Target, a WGR domain-containing protein from Spirochaetaceae: MMISLYARNKNGAARYVTITDRQGNLFGYKTLTVTTGSDFLATRERNFTYATEAEMQRALRGMIDRRLRKGYSVLYSFFAPGQYGELPERVAARQS

Starting design, a 63-residue minibinder: MSKKGDEWIKAKVTLFNEKEEELGIMYILAKSEKEIRKLAMEIAEQFFDVDKMKITMKFKRLN

In silico complex, binder last:
């Protein structure tokens, strides 16, 4: 899974967030990597670990939903089949 | 008058393996079909070993 979200702030500067689970597991933990930044500023990377797939998916949904409510648009996404229920379709609807 | 959306193409990209089994779905926003194909390949390379797997992509323009 990977999703990239973008918003324009009041100064016209773009802000972006990329969230992915592709960094794999460490000792059975699930990990989300969140990269934030803009085209003109240094990026910042944070890793969040979860004990279960269900906890990771709940956190991912919260991260995405919070930004969609703040007016972020989806630039691109990738989801494995059936991985996140209705989330891929919700993401696609907010991309237009 | 210019039309909204002329500058952006929205595409659904579905990935299949050599057995025609679905590997996943991408939704990509880009300025051209060429950029969509380039981004789709770059994303696929992050999740699959494209040198060891034959991946087929089906593109559908949504706008």
């Amino acid at each position: 899974m990977m999703i990239s979200l973008y918003a324009r702030n009041k100064n016209g500067a773009a802000r972006y967030v990329t969230i992915t689970d592709r960094q794999g597991n460490l000792f059975g933990y699930k990990t989300l990597t969140v990269t934030t930044g803009s085209d003109f500023l240094a990026t910042r990377e944070r890793n969040f670990t979860y004990a279960t797939e269900a906890e990771m998916q709940r956190a991912l949904r919260g991260m995405i939903d919070r930004r969609l409510r703040k007016g972020y648009s989806v630039l691109y996404s990738f989801f494995a089949p059936g991985q996140y229920g209705e989330l891929p379709e919700r993401v696609a609807a907010r991309q237009s | 008058m210019s039309k909204k959306g002329d500058e952006w193409i929205k595409a659904k990209v579905t990935l299949f393996n050599e057995k025609e089994e679905e590997l996943g779905i991408m939704y990509i926003l880009a300025k051209s079909e060429k950029e969509i194909r380039k981004l789709a390949m770059e994303i696929a390379e992050q999740f699959f070993d494209v040198d060891k797997m034959k991946i087929t992509m089906k593109f559908k323009r949504l706008n």

The site centres on a target strand running from V74 to F79, with M1, M2, R22, P81, A92 and Q95 around it. The binder lays its second strand alongside, and I25, Y27 and L29 make backbone hydrogen bonds to target F79, S77 and L75. Binder M26, I28, I43, F47 and F48 cover the rings of target Y76 and F78. Every structure and outcome here comes from a model, with no experimental check. Each mutant is compared with the template, the best design up to that point.

L29Y with Q46R gives a large predicted loss. In the template, binder L29 lies against target L75 and Q95, and Q46 rests on M2. A bulky ring may not fit the first spot, and a charge may not suit the second, but the model cannot place this mutant reliably enough to tell.

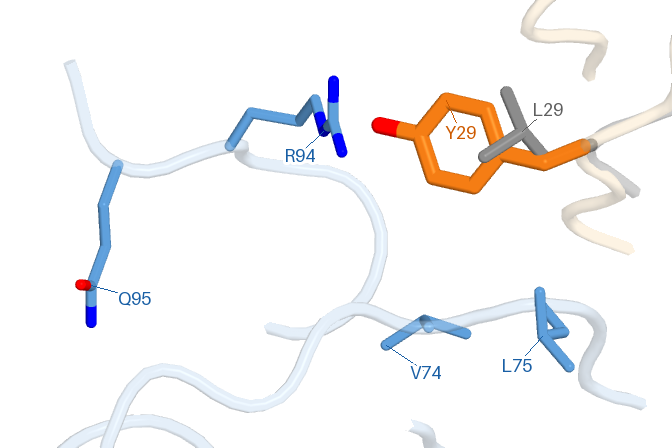
L29Y near target V74, L75, R94 and Q95, with the old side chain gray, the new one orange and target residues blue. Here and below, any dashes link polar atoms that lie close in one sampled model; the text follows the consensus of the predictions, so the two can differ.

L15M with Y27Q leaves predicted binding about level, so the template stays. Methionine reaches target F78, which leucine only grazed. Glutamine keeps the backbone bond to S77 and the contact with A92 but gives up P88. Either the tyrosine ring matters little or the two changes offset each other.

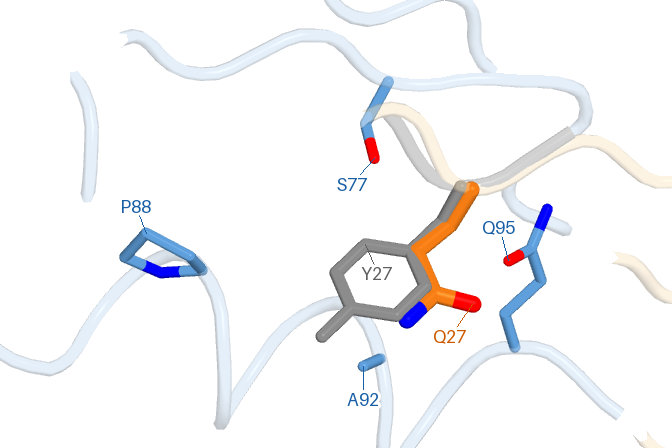
Y27Q with target S77, P88, A92 and Q95.

I25T with F47Q is less likely to bind, by the model. Threonine preserves the backbone bond to target F79. Binder F47, however, spanned M1, M2, R22 and F78, and glutamine retains only F78. Losing that broad, largely nonpolar contact is the likelier cause.

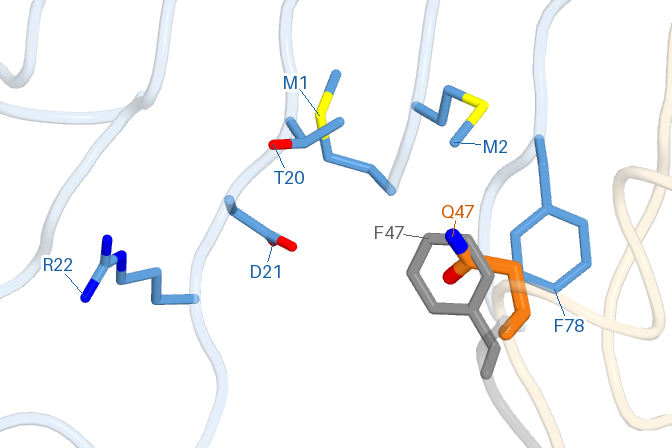
F47Q with target M1, M2, R22 and F78.

For L29A with F47E, the predicted effect is strongly negative, and no dependable complex emerges. Alanine removes most of the side chain that met target L75 and Q95. Glutamate could in principle pair with target R22, but it would also put a charge among two methionines and a phenylalanine.

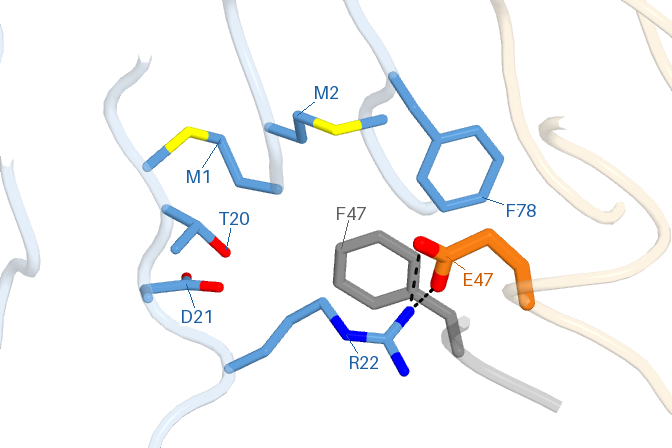
F47E with target M1, M2, R22 and F78.

E22K with I43M makes predicted binding much weaker. Binder E22 lay against target P81, while I43 sat on both Y76 and F78. One mutation reverses a charge and the other trades a compact, branched side chain for a long, flexible one. With the mutant's placement uncertain, the contacts cannot say which matters.

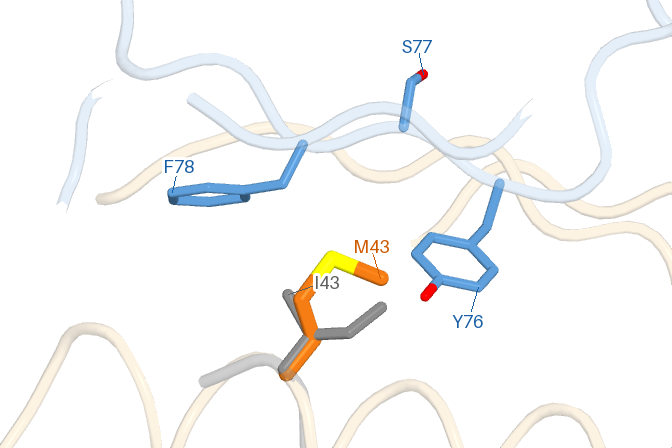
I43M with target Y76, S77 and F78.

L29V with F47M is a predicted loss. Valine holds the backbone bond to target L75 and still touches Q95, but no longer packs against L75. Methionine reaches all the partners F47 had, though perhaps less snugly than a flat ring. Keeping both positions hydrophobic is apparently not enough.

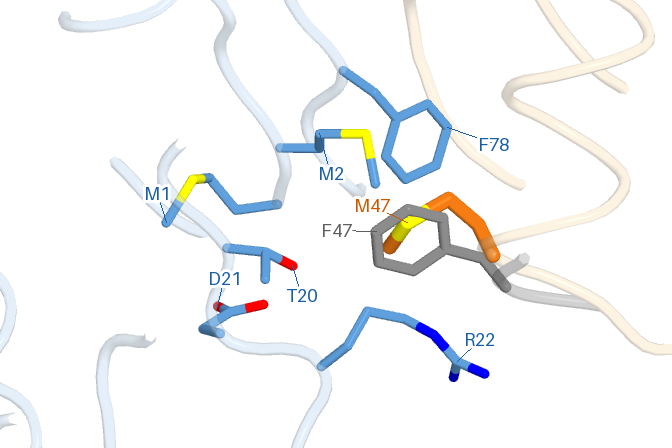
F47M with target M1, M2, R22 and F78.

K10L with Y27T has a neutral predicted effect and is not kept. Leucine stays against target Q95 but cannot make the lysine's hydrogen bond to the A92 backbone. Threonine keeps the strand pairing and exchanges packing on P88 and A92 for hydrogen bonds to S77 and Q95. Elsewhere, binder L39 meets target Y76 and binder L29 leaves Q95, so gains and losses may simply balance.

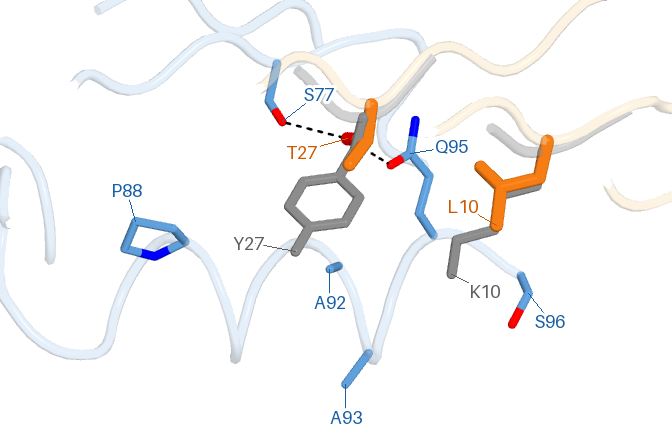
Y27T and K10L with target S77, P88, A92 and Q95.

I25T with E42F is a predicted gain and becomes the template. Threonine, like isoleucine, is beta-branched and suits a strand, and the backbone bond to target F79 persists. Binder E42 had no lasting target contact, and phenylalanine just brushes Y76. It may extend the nonpolar cover there, but so light a touch explains little, and neither mutation is tested alone. The result does support F47Q as the liability in the earlier I25T mutant. In this template, binder L29 no longer packs on target L75, and binder Y27 has left P88 and has a backbone hydrogen bond to Q95.

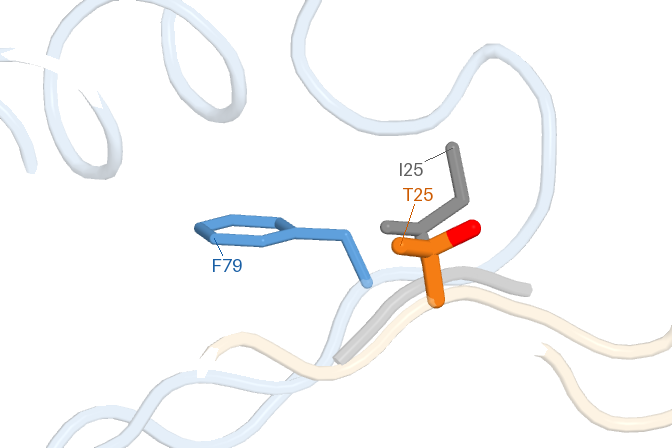
I25T beside target F79.

M26K with L29I is far less likely to bind, by the model, which finds no settled arrangement for it. Binder M26 lay on target F78, where lysine would bring a charge into a hydrophobic cluster. Isoleucine shifts the branch point of residue 29, which bonds to L75 and touches Q95, so a shape mismatch could also contribute.

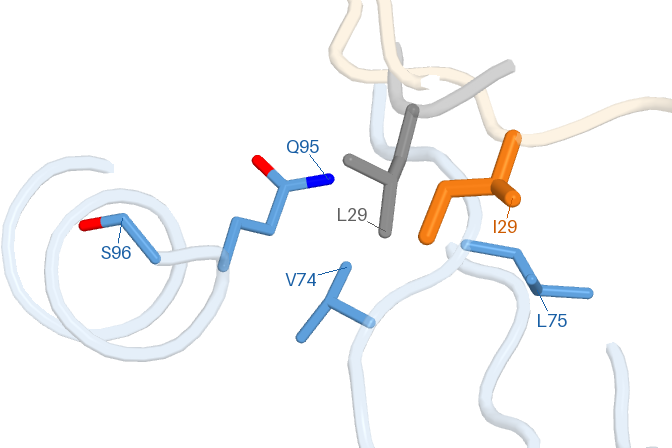
L29I with target V74, L75, Q95 and S96.

G24L with F47W brings a large predicted loss, with no trustworthy complex to inspect. Binder G24 skims target F78 through P81, where there may be little room for a side chain. Tryptophan remains aromatic but could be too large for the space F47 fills between M1, M2, R22 and F78.

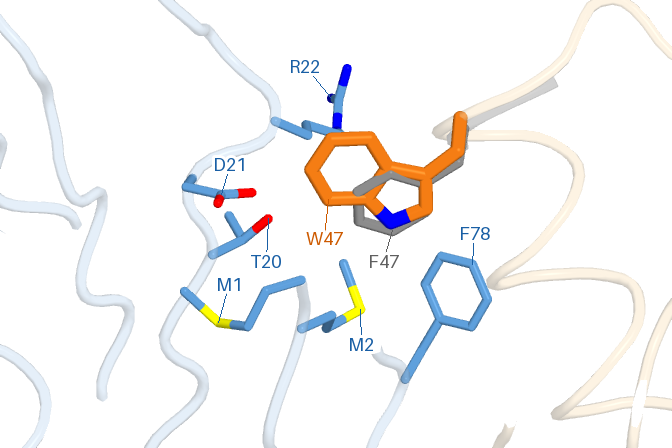
F47W laid onto the template's pose, with target M1, M2, R22 and F78.

With M26L and F47A, predicted binding is much weaker and the binder's position becomes uncertain. Both original residues covered target F78. Leucine is a fairly conservative replacement, while alanine removes the ring that also reached M1, M2 and R22, making it the stronger suspect.

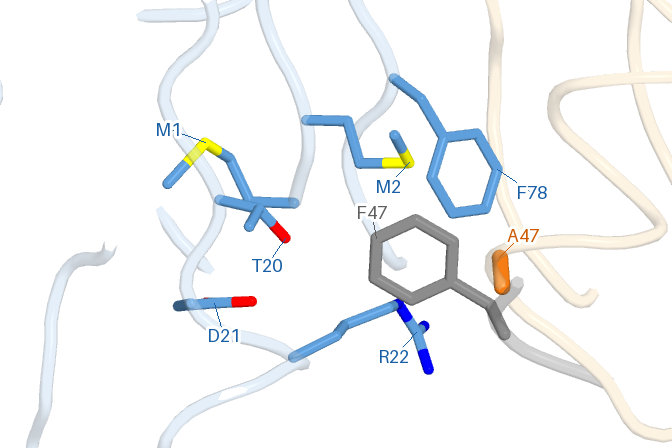
F47A with target M1, M2, R22 and F78.

L23A with Y27H is more likely to bind, by the model, and both mutations join the template. Alanine grazes target F78, A80 and P81 just as leucine did. Histidine, a smaller and more polar ring, keeps the backbone bonds to S77 and Q95 and the contact with A92. The partners are unchanged, so the contacts do not account for the gain.

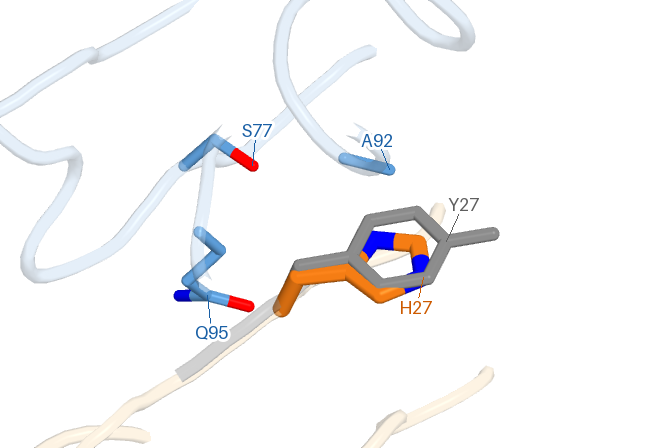
Y27H with target S77, A92 and Q95.

The predicted effect of K10G with G24V is strongly negative, and the model cannot dock the mutant convincingly. Glycine removes the lysine's contacts with target A92 and Q95 and may loosen the binder's first strand. Since K10L was tolerated in an earlier pair, the lost hydrogen bond seems an insufficient explanation. Valine, like leucine before it, may crowd the close approach to target F78 through P81.

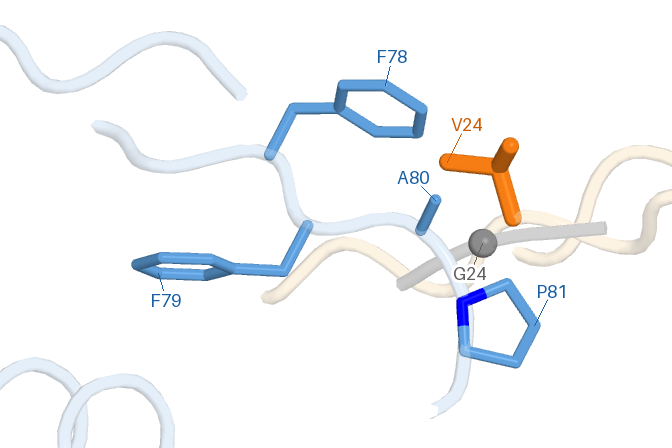
G24V laid onto the template's pose, with target F78, F79, A80 and P81.

M26Y with L29Y gives much weaker predicted binding, again without a reliable complex. Rigid rings replace the methionine on target F78 and the leucine beside L75 and Q95, and either could obstruct the strand pairing. Both mutants carrying L29Y fare badly, though each has a second mutation that could be responsible.

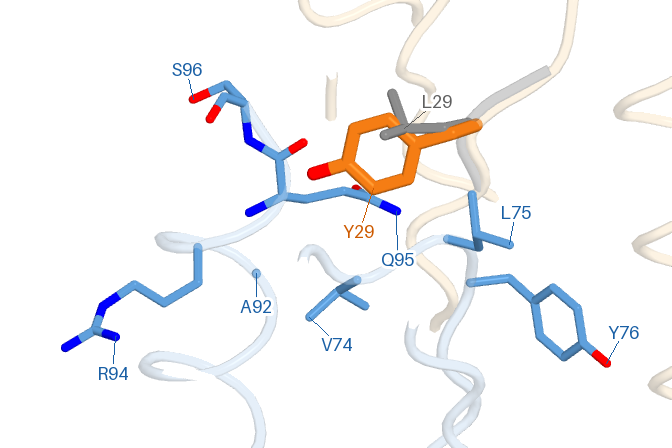
L29Y laid onto the template's pose, with target L75, Y76, R94 and Q95.

L15Y with F47D is a large predicted loss and leaves the binding mode unresolved. Binder L15 only grazed target F78, and tyrosine may crowd that cluster. Aspartate is short and charged, a poor substitute for the ring against M1, M2 and F78, even with target R22 nearby.

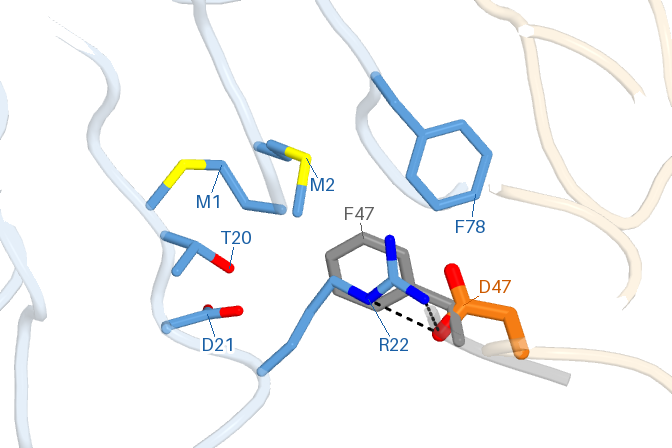
F47D with target M1, M2, R22 and F78.

T25L with I28W is much less likely to bind, by the model. Leucine keeps the backbone bond to target F79, and tryptophan lies on Y76 as isoleucine did. Farther away, binder H27 loses its backbone bond to Q95 and binder Q46 comes off M2. The bulky indole may nudge the binder out of place, and both mutations give up beta-branching in the pairing strand.

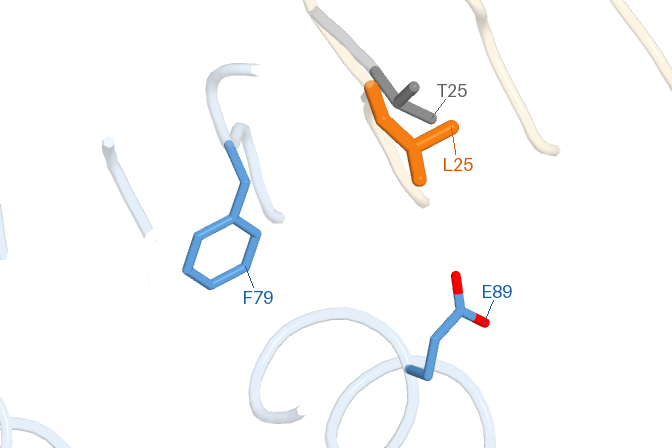
T25L with target F79 and E89.

The best design carries L23A, I25T, Y27H and E42F, and its predicted binding is much stronger than the starting design's, with a confidently modelled interface.

Its sequence: MSKKGDEWIKAKVTLFNEKEEEAGTMHILAKSEKEIRKLAMFIAEQFFDVDKMKITMKFKRLN

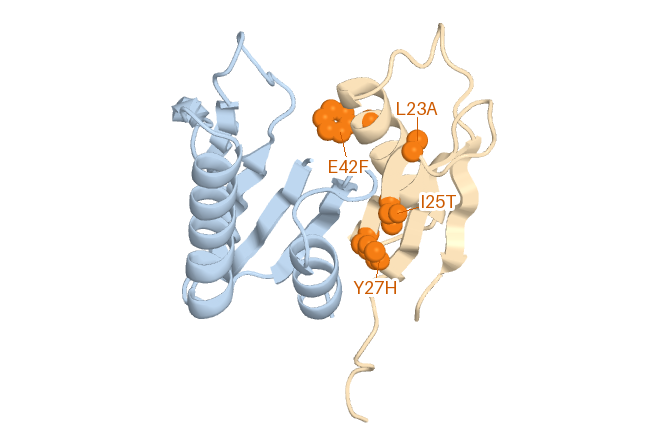
The final complex, with the target pale blue, the binder pale orange and the side chains that differ from the start as orange spheres.

The predictions favor a binder that pairs a strand with target L75, S77 and F79, through binder positions 29, 27 and 25, and covers target Y76 and F78 with well-fitted hydrophobic side chains. Phenylalanine is preferred at binder 47, where it also reaches target M1, M2 and R22. Every mutant replacing it, whether with a smaller, larger, polar or charged residue, is a predicted loss, as is every mutant replacing L29. Binder M26, I28, I43 and F48 complete the nonpolar cover and are best retained, as are the rim contacts from K10, E22 and Q46.

Positions 25 and 27 accept polar side chains, with threonine and histidine in the best design, alongside alanine at 23 and phenylalanine at 42. Because mutations always come in pairs, these single-position preferences are inferences. The predictions argue against charge near target F78, added bulk at binder 26, 28 or 29, and replacing the glycine at 24 with a branched side chain.